Edits to a nanobody against a Microcella Activator of Hsp90 ATPase 1 family protein

Target sequence: MGPQSSLTDMTDVSPSGFRSVRDIAATPERVWEVLTTPSAFATWFGTDDASIDQRDTVMFELAGAEANGCSLTLSQTGGGLDADGYAQAAAGWAGFVDVIERLAAG

Starting nanobody, numbered sequentially along the chain: QVQLVESGGGLVQAGGSLRLSCAASGFTESILVMRWYRQAPGKEREWVAAIVVEDGSTYYADSVKGRFTISRDNAKNTVYLQMNSLKPEDTAVYYCNVLVRSGTGELTLYWGQGTQVTVSA

Folding the sequences together gives this model.
Amino acid sequence: MGPQSSLTDMTDVSPSGFRSVRDIAATPERVWEVLTTPSAFATWFGTDDASIDQRDTVMFELAGAEANGCSLTLSQTGGGLDADGYAQAAAGWAGFVDVIERLAAG
Amino acid sequence: QVQLVESGGGLVQAGGSLRLSCAASGFTESILVMRWYRQAPGKEREWVAAIVVEDGSTYYADSVKGRFTISRDNAKNTVYLQMNSLKPEDTAVYYCNVLVRSGTGELTLYWGQGTQVTVSA
Repeated sequence: MGPQSSLTDMTDVSPSGFRSVRDIAATPERVWEVLTTPSAFATWFGTDDASIDQRDTVMFELAGAEANGCSLTLSQTGGGLDADGYAQAAAGWAGFVDVIERLAAG
Repeated sequence: QVQLVESGGGLVQAGGSLRLSCAASGFTESILVMRWYRQAPGKEREWVAAIVVEDGSTYYADSVKGRFTISRDNAKNTVYLQMNSLKPEDTAVYYCNVLVRSGTGELTLYWGQGTQVTVSA
């Protein structure tokens, strides 16, 4: 078993999309702020390409978790890519979420 | 049905100007942020500009700061990108993107299909 405290990442990839679950050590309200505040937005969504296809929809779901944390569920769906493309997209989004988590901490 | 429709692209000489529009329709929920993104052939997608719907705050990538202006028509869900002093390196497909809050609290990103901008030397 790997480091349990860093991530409870679950990423499911298919030919039609991906779905990732990420535990973030910040409240849902703080994560919401990072996702929606433009200065934070420019930082976490910067110039990195997450293999986003315009036919796809990306959804963020936020829920409260233990110790005043947030469970962030991220999905990209729509069938605009293939399984390999969604694996690349999931990897790119994991990088974006790393930045989101860092910004939410502080 | 949610739709984002970009328009205003075309061919222009270096030093010229274009104004892009992105009309957002079919949204039953709040659009929070509208932005422009671009991708040139063989290159990574590049963030260009963003506007926060609630307060009108604007943000720009360094590569376009001072030349491009994002704005929004408050009476419509339409965002504009005024592009001045265009350079050949601005050649790309320009995409509109919106961040929307659903009635159940989810945040969703929607993308347009893009409009081609070509800047000739």

Every structure and outcome here was computed, and none was confirmed by experiment.

Trial 1. Here's my read on Leu32→Lys, in the binder's CDR1: probably a loss in affinity. The edit traded a hydrophobic side chain for a charged one. Neither version had a reliable placement on the target, so no contact could explain the result.

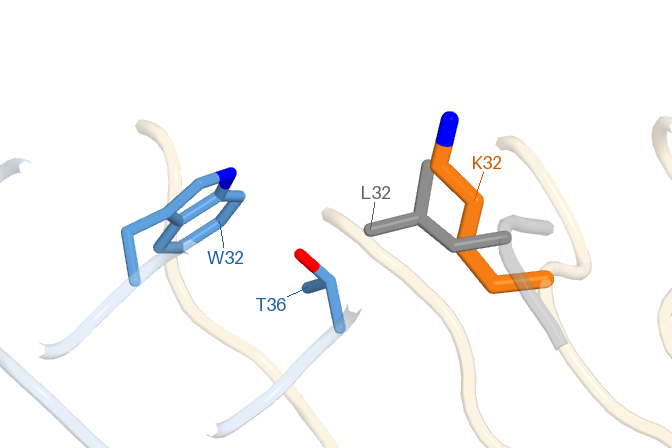
Leu32→Lys near target Trp32 and Thr36, with the old side chain gray, the new one orange and target residues blue. These views use one predicted model apiece and draw its polar contacts as dashes; the description keeps to bonds found in a majority of the models.

Trial 2. If you made Leu109→Ser in CDR3, predicted binding went down. A small hydroxyl group offered less nonpolar surface than leucine, but with the binding mode still uncertain, I couldn't say what that surface had met.

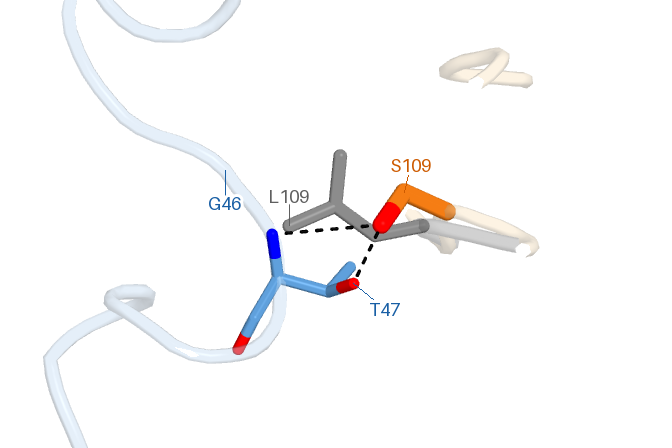
Leu109→Ser near target Gly46 and Thr47, with the old binder laid onto the new pose.

Trial 3. Consider Arg35→Asn + Leu109→Pro, which worsened modelled binding. CDR1 gave up a positive charge and CDR3 a backbone NH. The complex remained ill-defined, and neither edit could be blamed alone.

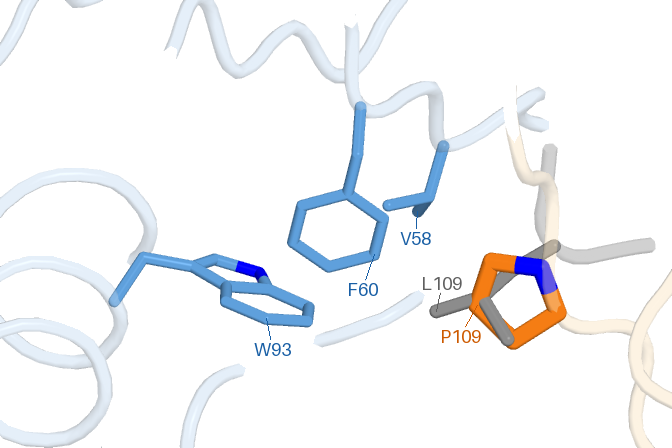
Leu109→Pro near target Val58, Phe60 and Trp93.

Trial 4. The Tyr59→Asn variant was predicted to bind about as well as the parent. In CDR2, the new asparagine grazed the target's Pro38, whereas the tyrosine had no dependable position for comparison. The starting design stayed as the parent.

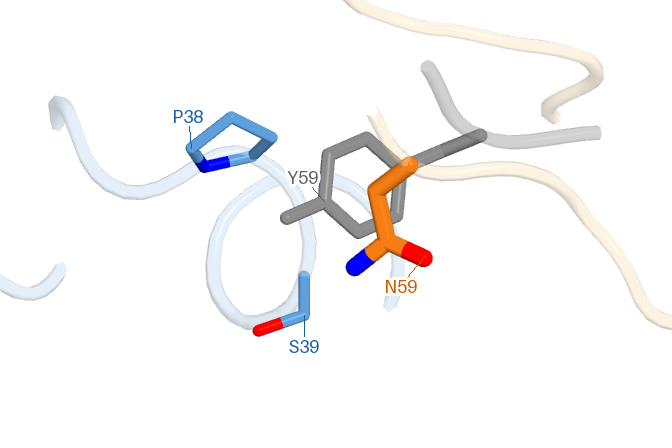
Tyr59→Asn near target Pro38 and Ser39.

Trial 5. Leu99→Phe + Leu109→Thr, both in CDR3, was expected to lower affinity. Again there were no trustworthy contacts to read. Serine, proline and threonine at 109 had now all appeared in setbacks, hinting that the leucine mattered, though only serine was tried alone.

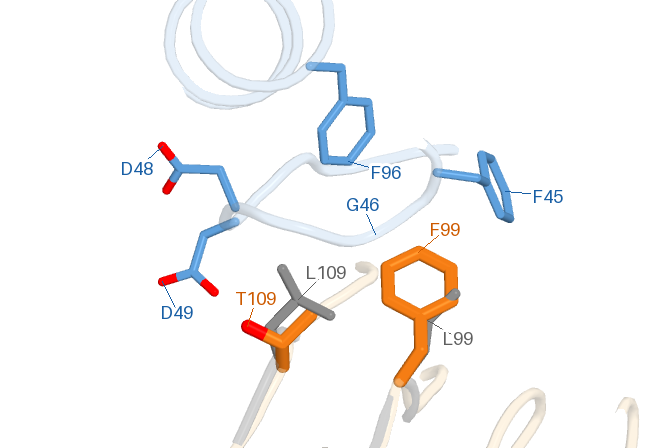
Leu99→Phe + Leu109→Thr near target Phe45, Asp48, Asp49 and Phe96, with the old binder laid onto the new pose.

Trial 6. For Val52→Leu + Leu107→Val, predicted affinity fell below the parent's. These edits lengthened a hydrophobic side chain in CDR2 and shortened one in CDR3. Without a settled complex, the cause stayed open.

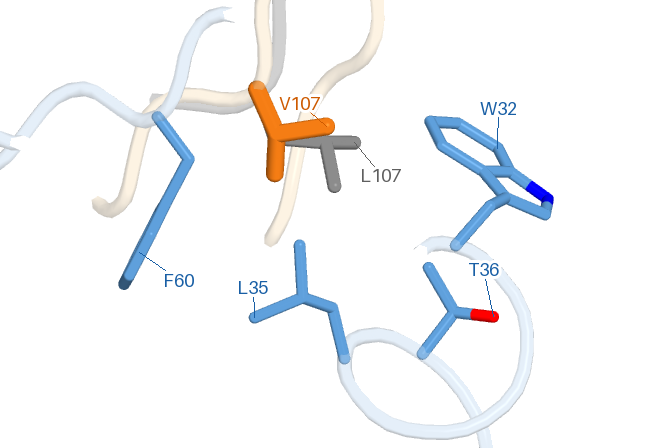
Leu107→Val near target Trp32, Leu35, Thr36 and Phe60.

Trial 7. My read on Thr104→Tyr: probably a gain in affinity. Yet this CDR3 tyrosine made no lasting contact with the target, so direct interactions didn't explain it. It may have influenced the shape of the loop. The variant became the parent, and it had a defined interface against which to compare edits.

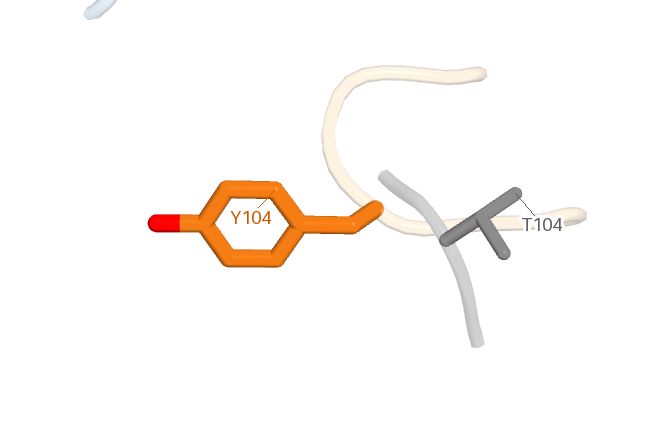
Thr104→Tyr, with no target residue close enough to be drawn.

Trial 8. If you made Tyr59→Trp + Tyr110→Pro, modelled binding dropped. Tyr59 had rested against the target's Pro38, which tryptophan only brushed, and CDR3's Tyr110 had lain against target Thr57, which proline no longer held. The binder's Thr108 gained contact with Met59, but its Trp47, Glu106 and Trp111 lost their packing against Ala42, Glu61 and Val58, respectively. Such scattered losses suggested that the whole binder had shifted, though either edit could have caused that.

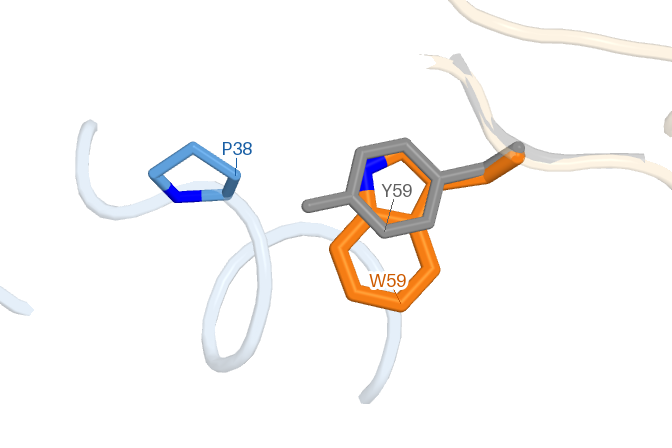
Tyr59→Trp near target Pro38, with the old binder laid onto the new pose.

Trial 9. Now consider Val33→Leu + Glu106→Asn + Thr108→Tyr, which weakened predicted binding. Locally, much looked attractive. In CDR1, leucine sat against the target's Thr36 and Pro38, where valine had only skimmed Thr36. In CDR3, Tyr108 added target Met59 to the existing Thr57 contact, and Asn106 removed a negative charge from beside target Glu61. But the asparagine made only glancing contacts with Trp32, Phe60 and Glu61, in place of the glutamate's packing against Glu61, and the binder's framework Trp111 came away from Val58 and Trp93. Those losses may have outweighed the gains.

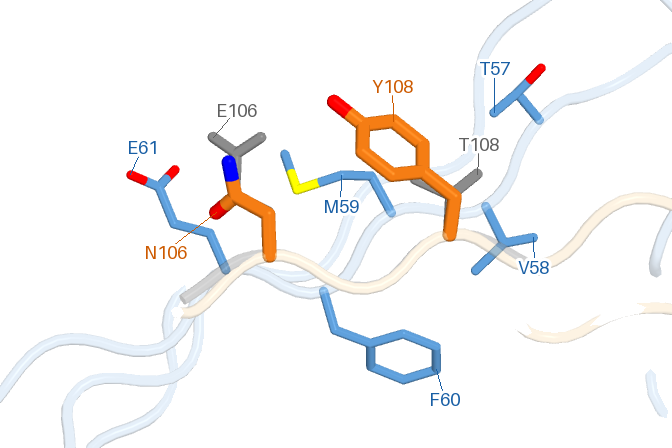
Glu106→Asn + Thr108→Tyr beside the target stretch from Thr57 to Glu61.

Trial 10. The Tyr59→Phe variant was, by prediction, about as good a binder as the parent. Both rings rested on the target's Pro38, so the hydroxyl seemed dispensable. Aromatic rings commonly stack well against proline, although the earlier neutral result with asparagine cautioned against calling one essential here. Tyr59 stayed.

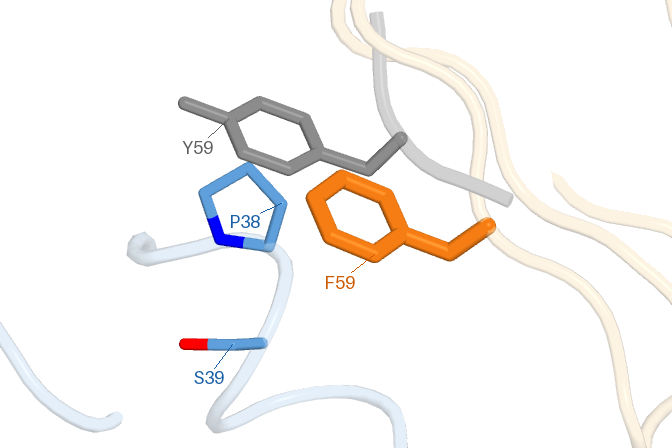
Tyr59→Phe near target Pro38 and Ser39.

Trial 11. Val33→Ile was expected to raise affinity. With one more carbon, this CDR1 residue went from a faint touch on the target's Thr36 to packing against both Thr36 and Pro38. The gain came even though binder Trp111 lost contact with Trp93 and the framework's Glu44 drew near the like-charged target Asp48. I inferred that filling this small nonpolar space helped. Leucine had reached the same residues in trial 9, where its companion edits may have hidden a benefit. Ile33 was carried forward.

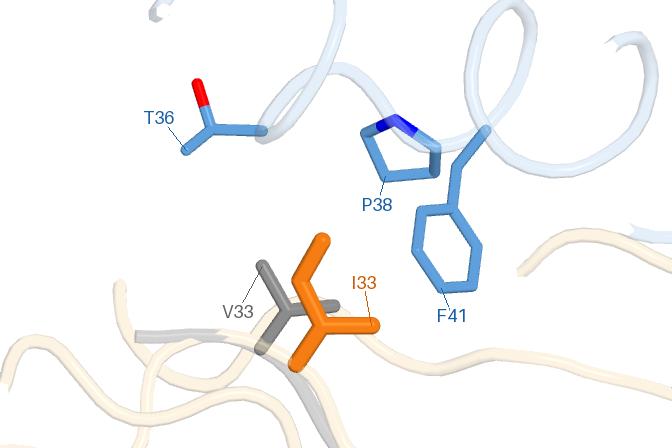
Val33→Ile near target Thr36, Pro38 and Phe41.

Trial 12. With Thr108→Trp, computed affinity was diminished relative to the parent. Threonine had lightly touched the target's strand residues Thr57, Val58 and Met59, while tryptophan pressed against Thr57 and Met59. The closer contact didn't account for a loss. One possibility was that threonine, which favors extended backbones, better suited this stretch of CDR3.

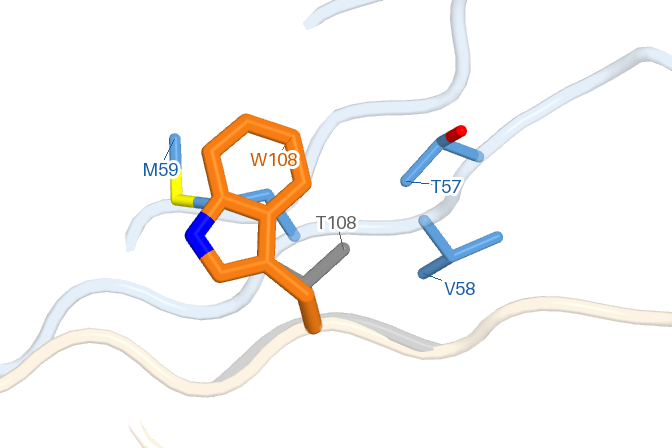
Thr108→Trp near target Thr57, Val58 and Met59.

Trial 13. My read on Arg101→Val was a probable loss in affinity. Both side chains at this CDR3 position lay against the target's Trp32. Elsewhere, the binder's Leu32 picked up Thr36 and its Glu44 moved clear of Asp48, so the contacts gave no obvious reason. Arginine can lay its long chain and flat, charged tip across an indole ring, and valine may have been a poor substitute for that.

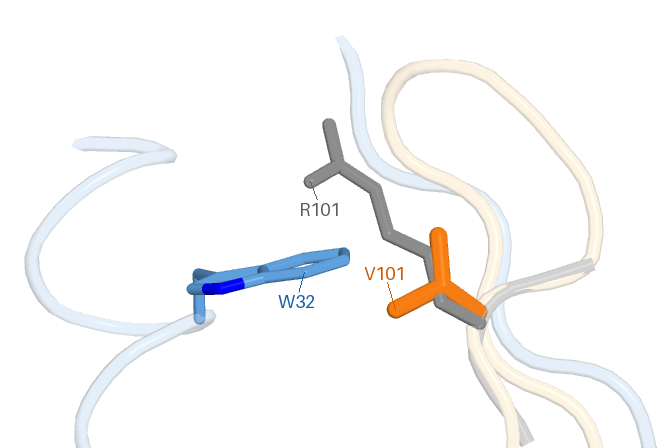
Arg101→Val near target Trp32.

Trial 14. If you made Glu106→His + Leu107→Ala + Thr108→Leu in CDR3, predicted binding fell sharply. Leu107 had nestled among the target's Trp32, Leu35, Thr36 and Phe60. Alanine kept the backbone hydrogen bond to Phe60, but its packing shrank to Trp32 alone. His106 still lay against Glu61, now without the like charge, Leu108 met Thr57 and Met59, and binder Glu44 was no longer near Asp48. Emptying the hydrophobic site around 107 seemed the likeliest cause, in keeping with the valine in trial 6, but no variant isolated that position.

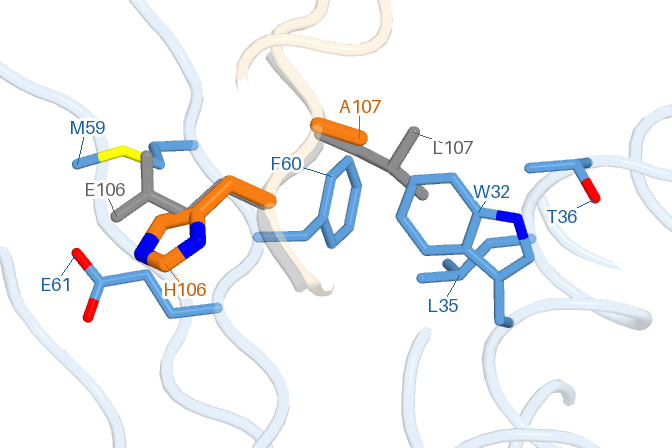
Glu106→His + Leu107→Ala near target Trp32, Leu35, Thr36, Phe60 and Glu61.

Trial 15. Consider next Leu99→Glu + Gly105→Arg, which improved modelled binding. At 105 in CDR3, glycine had offered only a backbone hydrogen bond to the target's Leu62. Arginine kept that bond, leaned against Pro28 and Leu62, and formed a salt bridge with Glu29. At 99, leucine's packing against target Thr36 gave way to light contacts from glutamate to Leu35, Thr36 and Phe41. Binder Glu44 also drew away from Asp48. The arginine looked the more plausible contributor, but the edits were only tried together, and both entered the parent.

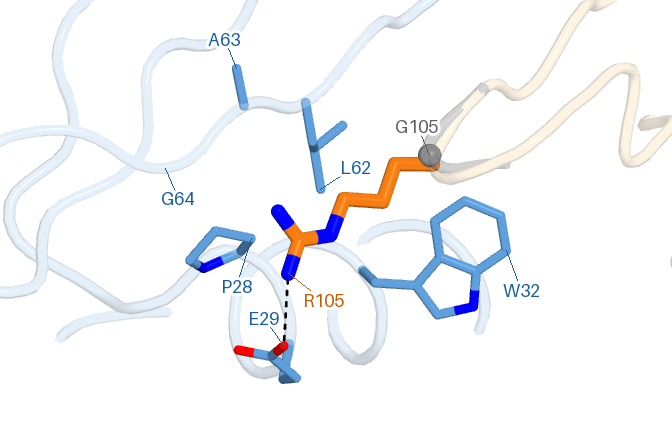
Gly105→Arg near target Pro28, Glu29, Trp32 and Leu62.

Trial 16. The Ser30→Pro + Arg35→His + Ser57→Gly variant was predicted to be a far better binder than the parent. In CDR1, Arg35 had only grazed the target's Phe41, whereas histidine settled against it, and CDR2's Ala50 gained contact with target Pro38. A compact ring may have fitted that aromatic surface better than a long, charged chain. Position 30 in CDR1 and position 57 in CDR2 made no persistent contact before or after, though proline and glycine could have changed the loops' preferred shapes. All three edits were kept, their separate shares unknown.

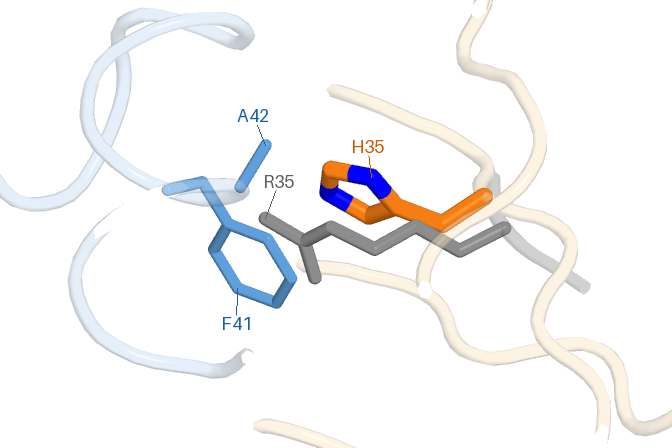
Arg35→His near target Phe41 and Ala42.

Trial 17. Asn97→Val + Glu99→Met + Tyr110→Thr, all in CDR3, was expected to reduce affinity. Glu99 by then rested against the target's Phe41, and methionine extended that packing to Leu35 and Thr36. However, Val97 lost asparagine's faint contact with Phe41, Thr110 only brushed the target Thr57 that tyrosine had lain against, and binder Leu109 lost its packing with Val58. As in trial 8, replacing Tyr110 came with a looser hold on this strand, which may have outweighed anything methionine added.

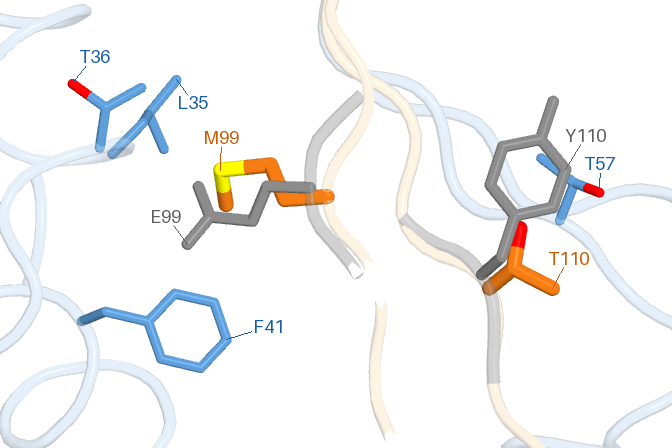
Glu99→Met + Tyr110→Thr near target Leu35, Thr36, Phe41 and Thr57.

The best design overall came from trial 16 and carried Ser30→Pro + Val33→Ile + Arg35→His + Ser57→Gly + Leu99→Glu + Thr104→Tyr + Gly105→Arg. It had a confidently modelled interface and was predicted to bind far better than the start.

Final sequence: QVQLVESGGGLVQAGGSLRLSCAASGFTEPILIMHWYRQAPGKEREWVAAIVVEDGGTYYADSVKGRFTISRDNAKNTVYLQMNSLKPEDTAVYYCNVEVRSGYRELTLYWGQGTQVTVSA

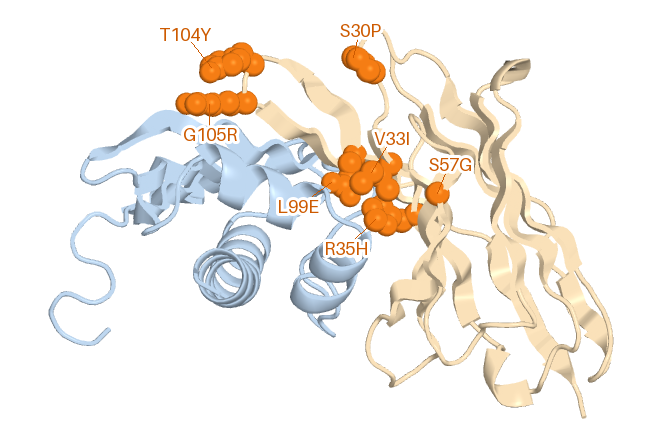
The whole final complex, with the target pale blue, the binder pale orange and side chains that differ from the start as orange spheres.

So what did this target want? The predictions favored a CDR3 lying along its strand, with backbone hydrogen bonds from binder residues 105, 107 and 109 to target Leu62, Phe60 and Val58. They favored leucine at 107, filling the site among Trp32, Leu35, Thr36 and Phe60, leucine at 109 against Val58 and Phe60, and tyrosine at 110 against Thr57. Long, positive side chains suited 101 and apparently 105, beside target Trp32 and Glu29, respectively.

Along the target's helical surface, the favored design put isoleucine at 33 against Thr36 and Pro38, and His35 and Glu99 against Phe41. Binder Ala50, Val52 and Tyr59 surrounded Pro38, with phenylalanine an equal option at 59. The framework contributed too, through Trp47 on target Phe41 and Ala42, Tyr37 on Phe45, Tyr95 on Gln54, and Trp111 among Phe45, Ile52, Gln54, Val58 and Trp93. Tyr104 was favored despite making no steady contact.

The predictions argued against bulk at binder position 108, against valine at 101, and against smaller residues at 107, 109 or 110, although much of that evidence came from combined edits. Neither added contact nor relief of the like-charge pairing between binder Glu106 and target Glu61 was enough to ensure a predicted gain.